Scientist: What is the target, and where does the binder sit on it?

Colleague: It is a helix-turn-helix transcriptional regulator from Kitasatospora, possibly just one domain of it. The site is mostly helical, with a short stretch of strand and some loop residues. The structures and binding effects we discuss are computed rather than measured, and may be mistaken.

Scientist: Here is the target sequence: MNEMTARVRAKRFSREALAQLPPALLVADANRLLDLTRTTGYRMIHEGTYPCAVLKVGDQHRVVTADLLRVLDLPDLAIRQRIASLPPAIRLPDANELLSLSRTTGYKLARAGQYPCSVLRVGSEYRVRKHELQRLLQVRDLPAEVAA

And here is the starting design, a 93-residue minibinder: MSPVEKFKSLISDKSLDELIEIAKKAEEEGIEFPEDAVEIFEAMKELLEEVKKSSPEEQKKGYEILYFFRKDEFSNQGMSDEEFEKLLKEVNQ

A model of the two together, with the target as the first chain:
């Protein structure tokens, strides 16, 4: 293994790389992190035996990153900090990004009443309560001493 | 007919083999096509073989898994349900 390949692999599993994971993973990405084949990962979702929490978002699935990190005994502080920095009423595009949804898909789900958590209507726009996303994504609040 | 039942009526080992050939040709010719499509269709064939060995009750669930598997893999890459259905119909002609 050459120096460049070793650096790329180490960066992929580094503290910084893990901190960049979205709070909700695509199934394919979660399978890669868990060293599961596509076939095994989808079989486990069907059987209810997937190693960590799976959300059904419309007709698609998302894996809860915080739960995956806990299963792997890895820290989720970066995800908690990212969400803590957001306002209590999160704009729909920001909520979509947390759930790994495109802008179009997120809007369709919100309009259809099929968004994964409660959506507030504010004029012609949608908002999502941060607390609802934290519950859905299993992201705990920061301790007071860290937040301060 | 539900989208899952329509999918079930069109999906087969033969249709997946033809989809694999289409994906290989698209890659060779530089035509835009979902990433990892060959691997995805091969995984779908493996799942389909397991589904066919199942009881009729379990087969219904198995086809639902195949349907959602396809959606999870391709919808995130910009291939709509309509586009995939068109392709699946073409390989069944």

Call the best design so far the template. Does the replacement Asp36Ala make this one a weaker binder?

Colleague: Yes, it is predicted to be weaker. Asp36, in a binder loop, forms a salt bridge with the target's Arg38. Alanine has neither the charge nor the reach for that, which probably explains why the variant has no reliable binding position. The starting design remains the template.

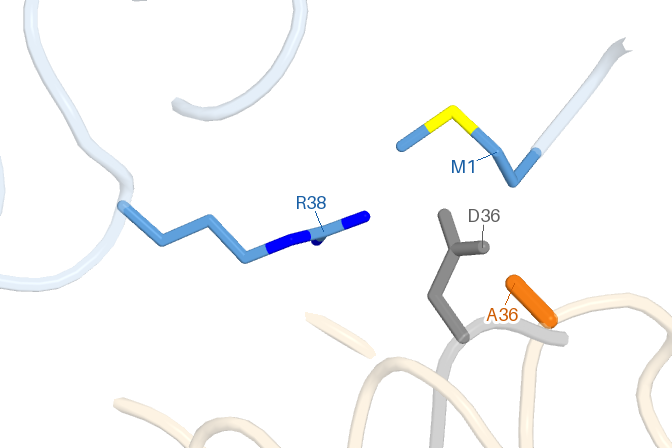
Asp36Ala near target Met1 and Arg38, with the old side chain in gray, the new one in orange and target residues in blue. Throughout, dashed lines are the polar contacts of just the one model drawn; a bond that most other predictions lack is treated as absent in the text.

Scientist: Is binding impaired by Asp72Lys?

Colleague: Yes, predicted binding is impaired. Asp72, on the binder's fourth helix, lies against target Gln60 and His61 and hydrogen-bonds to both the backbone and side chain of His61. Lysine is longer, positive and unable to accept hydrogen bonds, so it likely cannot reproduce that arrangement. No convincing complex emerges, and Asp72 stays.

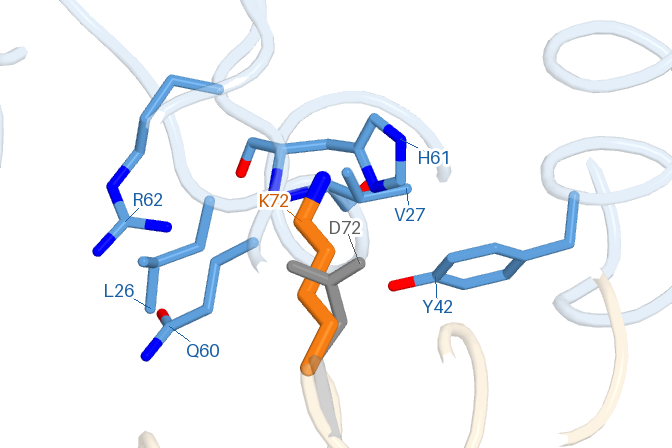
Asp72Lys laid onto the template's pose, with target residues including Tyr42, Gln60 and His61.

Scientist: What does Ile40Glu do to the interaction with the target?

Colleague: It loosens the modelled interaction. Ile40, on the binder's third helix, rests against target Arg38. Glutamate might seem a natural partner for arginine, but this variant cannot be placed with confidence. The position may need a nonpolar surface for the arginine to lie on, so the template keeps isoleucine.

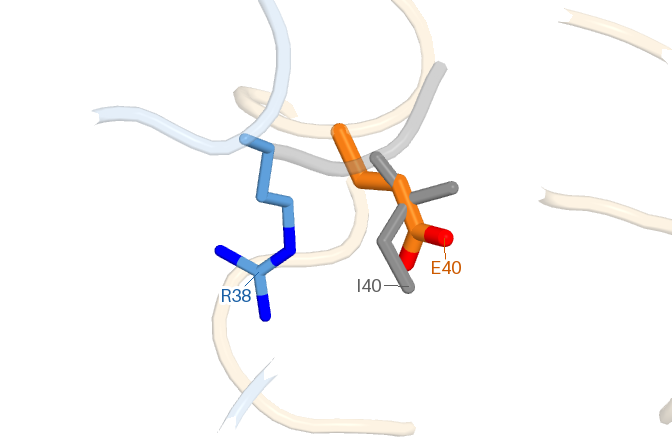
Ile40Glu superimposed on the template's pose beside target Arg38.

Scientist: Do Asp36Leu and Lys61Glu together make a weaker binder?

Colleague: Yes, a weaker one is expected, and neither is kept. Leucine cannot make Asp36's salt bridge to target Arg38, while glutamate reverses the charge of Lys61, a fourth-helix residue leaning on target His46. The variant's placement is uncertain. Losing Asp36 is unfavorable even with alanine, so we cannot tell what Lys61Glu contributes.

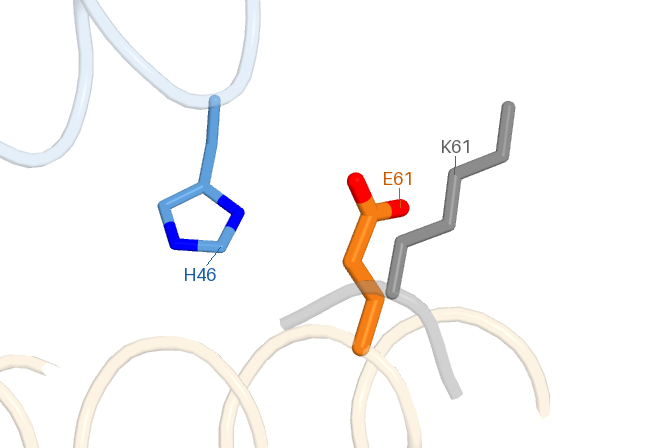
Lys61Glu beside target His46.

Scientist: Does Glu39Lys impair binding?

Colleague: It does, in the prediction. The binder's Glu39 only grazes target Arg38, yet with lysine there is no dependable pose. Such a marginal contact explains little, though a positive charge near the arginine could repel it. The template is unchanged.

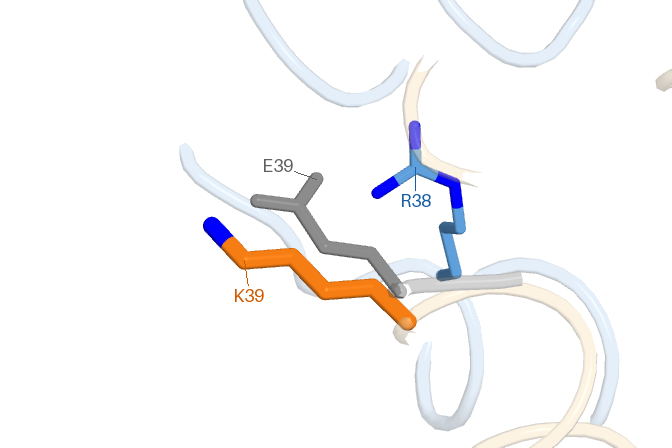
Glu39Lys near target Arg38.

Scientist: Say what Lys61Tyr with Asp72Thr does to the interaction.

Colleague: The pair is predicted to loosen it. Tyrosine puts a rigid ring where a flexible lysine meets target His46, and threonine removes the carboxylate that hydrogen-bonds to target His61. No clear binding arrangement results. Losing those bonds would fit the Asp72Lys outcome, but either replacement could be responsible, and both are dropped.

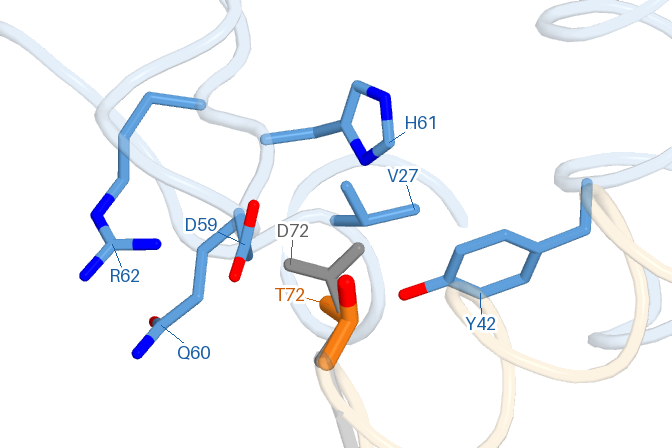
Asp72Thr laid onto the template's pose, with target residues including Tyr42, Gln60 and His61.

Scientist: Can you tell me whether Phe68Ile makes a weaker binder?

Colleague: Not weaker; it is predicted to be far stronger. Phe68, on the binder's fourth helix, touches target Lys56, Asp59 and His61. Isoleucine keeps His61 but otherwise settles against target Tyr42 and His46. The smaller, branched side chain seems to fit among those rings better, perhaps letting the whole helix sit more snugly.

Other contacts appear too: binder Glu64 hydrogen-bonds to target His46, binder Ile65 meets target Arg43, and binder Glu73 hydrogen-bonds to target Tyr42. This variant becomes the template.

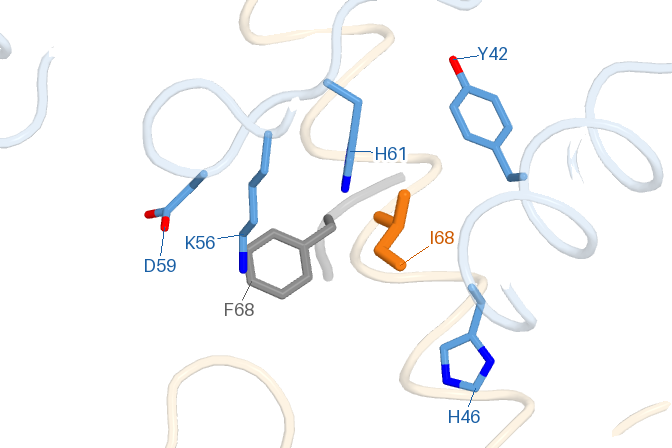
Phe68Ile among target Tyr42, His46, Lys56, Asp59 and His61.

Scientist: Is binding impaired by Ala43Lys plus Glu64Arg?

Colleague: Yes, computed binding is severely impaired. Ala43, on the binder's third helix, just brushes target Thr39, and Glu64, on the fourth, makes that hydrogen bond to target His46. With two long, positive side chains in their place, the complex is no longer well defined. Crowding, repulsion from the site's arginines or loss of the bond could each contribute. Neither replacement carries forward.

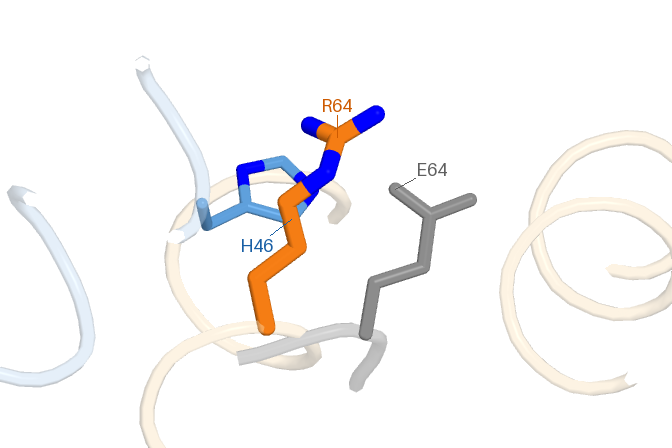
Glu64Arg superimposed on the template's pose beside target His46.

Scientist: How does Glu39Arg affect the interaction?

Colleague: It greatly loosens the predicted interaction. In the current template, the binder's Glu39 forms a salt bridge with target Arg38. Arginine would turn that attraction into repulsion, and the variant has no trustworthy pose. Together with Glu39Lys, this suggests that positive charge is unwelcome here. Glu39 stays.

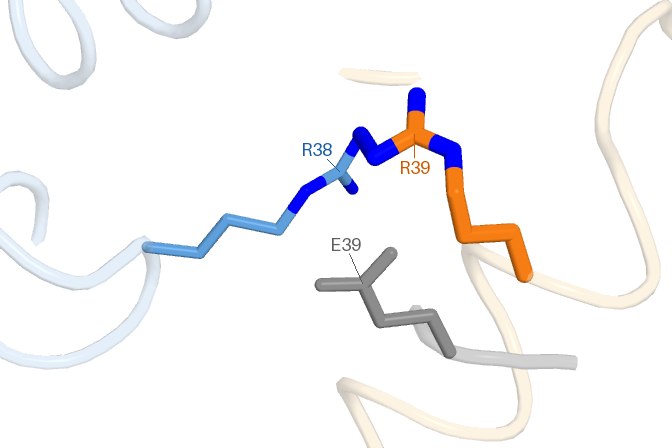
Glu39Arg near target Arg38.

Scientist: Would Phe69Lys make the binder weaker?

Colleague: Yes, much weaker by prediction. Phe69, on the binder's fourth helix, lies against target Arg38 and Tyr42. Lysine gives up a broad nonpolar face and would bring a positive charge toward the arginine, which may be why no settled complex emerges. The template keeps Phe69.

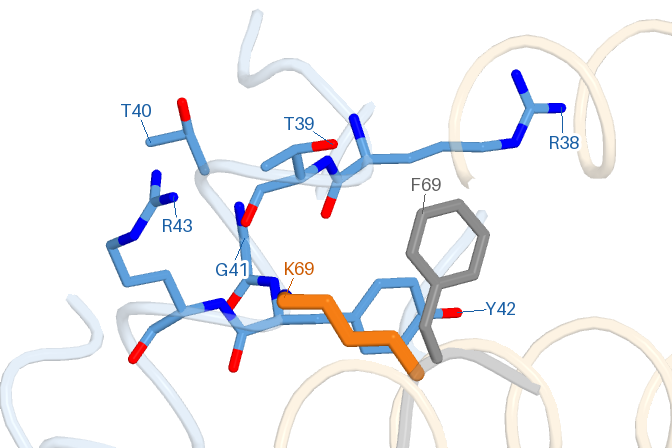
Phe69Lys laid onto the template's pose, with target residues Arg38 through Arg43.

Scientist: Is binding impaired by Phe69Tyr?

Colleague: Yes, modelled binding suffers badly. Tyrosine adds only a hydroxyl to the ring that meets target Arg38 and Tyr42, yet the binder's position becomes uncertain. Perhaps there is no room for that group, or it would be buried without a hydrogen-bond partner. The contacts don't settle the question, and the variant is set aside.

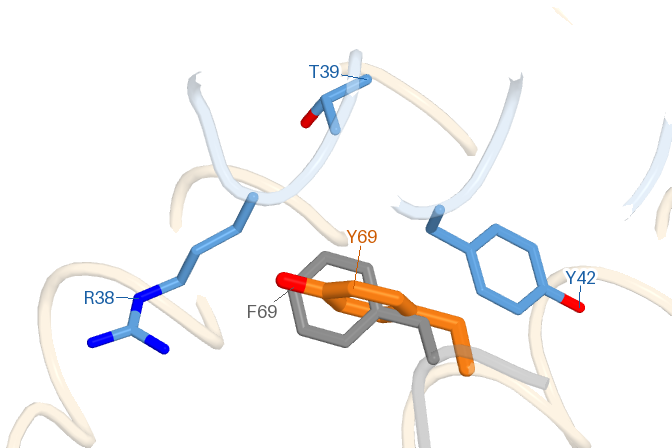
Phe69Tyr beside target Arg38, Thr39 and Tyr42.

Scientist: Tell me what Ile68Glu and Arg70Met do to the interaction.

Colleague: They are predicted to loosen it considerably. The binder's Glu68 still touches target His61 and gains a salt bridge with target Lys56, but it leaves Tyr42 and His46 and sits near the target's negative Asp59. Binder Tyr67 picks up a contact with Asp59, while binder Lys61 and Glu64 lose target His46, and binder Ile65 loses target Arg43.

Binder position 70 has no consistent target contact before or after, so Glu68 is the likelier cause, although it isn't isolated. One new salt bridge apparently cannot repay so much lost packing. Neither replacement is kept.

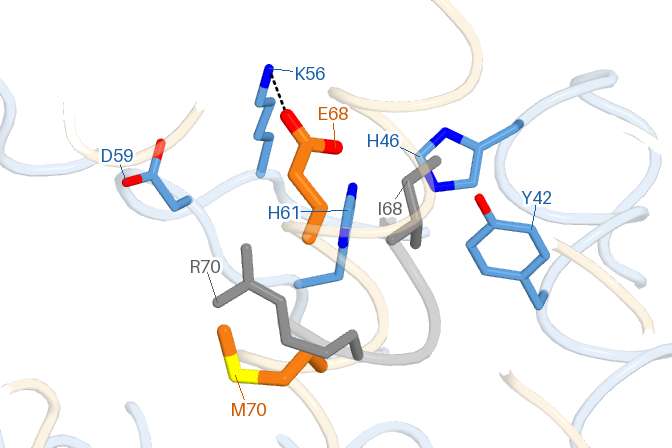
Ile68Glu and Arg70Met, with target Tyr42, His46, Lys56, Asp59 and His61.

Scientist: Does Ile68Asn give a weaker binder?

Colleague: Yes, a far weaker one is expected. The binder's Ile68 nestles among target Tyr42, His46 and His61, whereas the asparagine variant cannot be placed reliably. The two side chains are broadly similar in size, which suggests that being smaller than phenylalanine is not enough and nonpolar character matters. The template is unchanged.

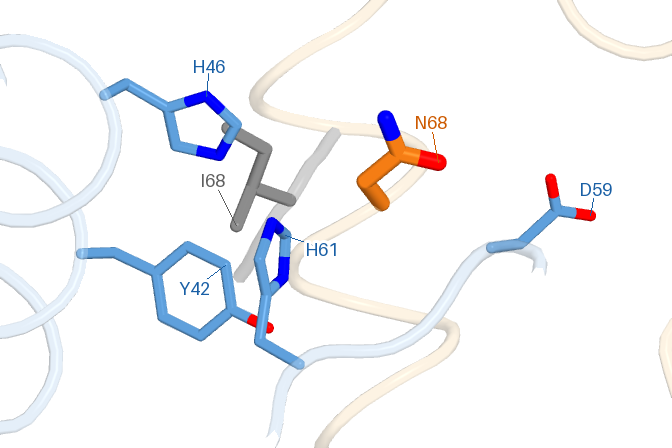
Ile68Asn among target Tyr42, His46, Asp59 and His61.

Scientist: Does Glu64Gln impair binding?

Colleague: Yes, the predicted impairment is large. The binder's Glu64 hydrogen-bonds to target His46. Glutamine has nearly the same shape and can form hydrogen bonds, yet it yields no convincing pose. The negative charge itself probably matters, which would also fit the variant containing Glu64Arg. Glu64 stays.

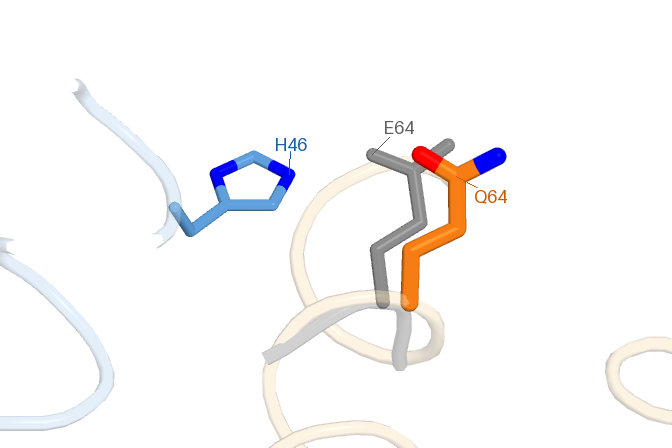
Glu64Gln laid onto the template's pose beside target His46.

Scientist: What does Asn76Ser do to the interaction?

Colleague: It tightens the modelled interaction. Asn76, on the binder's fourth helix, touches target Leu26 and hydrogen-bonds to target Arg62. Serine keeps the Leu26 contact and loses the bond, so the contacts don't explain the gain. A smaller side chain may simply be easier to accommodate. This variant, carrying Phe68Ile and Asn76Ser, becomes the template.

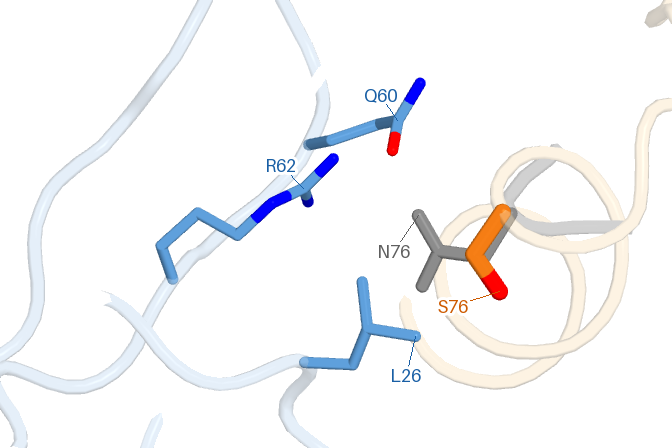
Asn76Ser near target Leu26, Gln60 and Arg62.

Scientist: I wonder whether Glu73Tyr makes a weaker binder.

Colleague: Yes, it is predicted to be much weaker. Glu73, on the binder's fourth helix, forms a salt bridge with target Arg38 while resting against target Tyr42 and hydrogen-bonding to it. A bulky, neutral tyrosine cannot supply the salt bridge and may not fit between them. The binding position becomes unclear, and the template keeps Glu73.

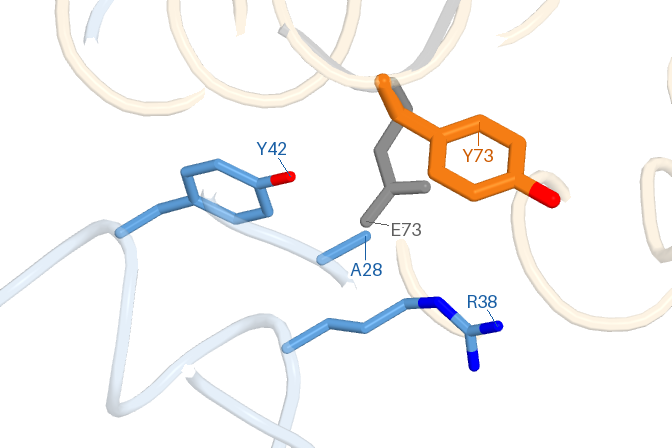
Glu73Tyr superimposed on the template's pose, with target Ala28, Arg38 and Tyr42.

Scientist: Is binding impaired by Ile68Met together with Phe69Met?

Colleague: Not at all; predicted binding is enhanced. The binder's Met68 retains the contacts with target Tyr42, His46 and His61 and also reaches target Ile45. Met69 lies against target Arg38 and Tyr42, as phenylalanine does, and binder Ala43 now meets Arg38 too. Flexible, nonpolar methionines may mold to this surface, although neither can be credited alone. Both enter the template.

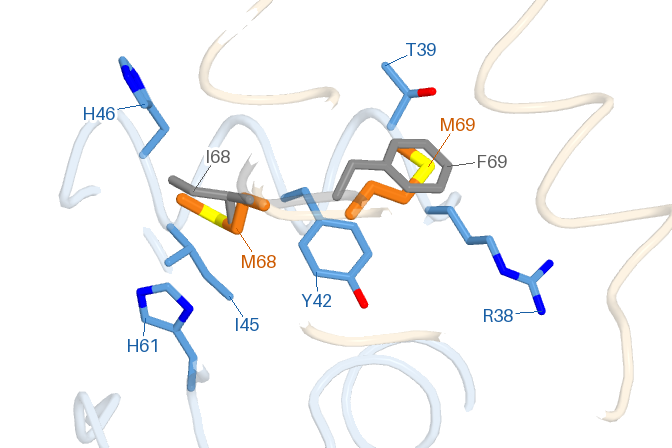
Ile68Met and Phe69Met, with target Arg38, Thr39, Tyr42, Ile45, His46 and His61.

Scientist: Which design is best overall?

Colleague: That one, which is predicted to bind far better than the start. It differs by Phe68Met, Phe69Met and Asn76Ser, and its sequence is: MSPVEKFKSLISDKSLDELIEIAKKAEEEGIEFPEDAVEIFEAMKELLEEVKKSSPEEQKKGYEILYMMRKDEFSSQGMSDEEFEKLLKEVNQ

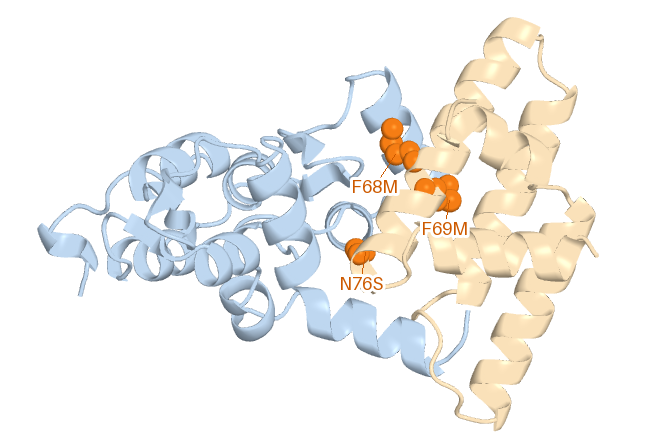
The whole final complex, with the target in pale blue, the binder in pale orange and side chains that differ from the start as orange spheres.

Scientist: So what does this target want from a binder?

Colleague: The predictions favor a nonpolar center on the binder's fourth helix, with Ile65, Met68 and Met69 gathered around target Tyr42 and reaching toward His46 and Arg38. At position 68, isoleucine does far better than phenylalanine or asparagine, and methionines at both 68 and 69 do better still. On the third helix, Ile40 is preferred to glutamate beside target Arg38.

Around that center they favor acidic binder residues: Asp36, Glu39 and Glu73 near target Arg38, Glu64 at target His46, and Asp72 at target His61. Binder Glu50 also pairs with target Arg43, though no variant tests it. At binder position 76, the smaller serine is preferred to asparagine.

They disfavor removing the tested acids, bringing positive charge near target Arg38, and putting polar or charged groups at binder positions 68 and 69, even one as small as tyrosine's hydroxyl at 69.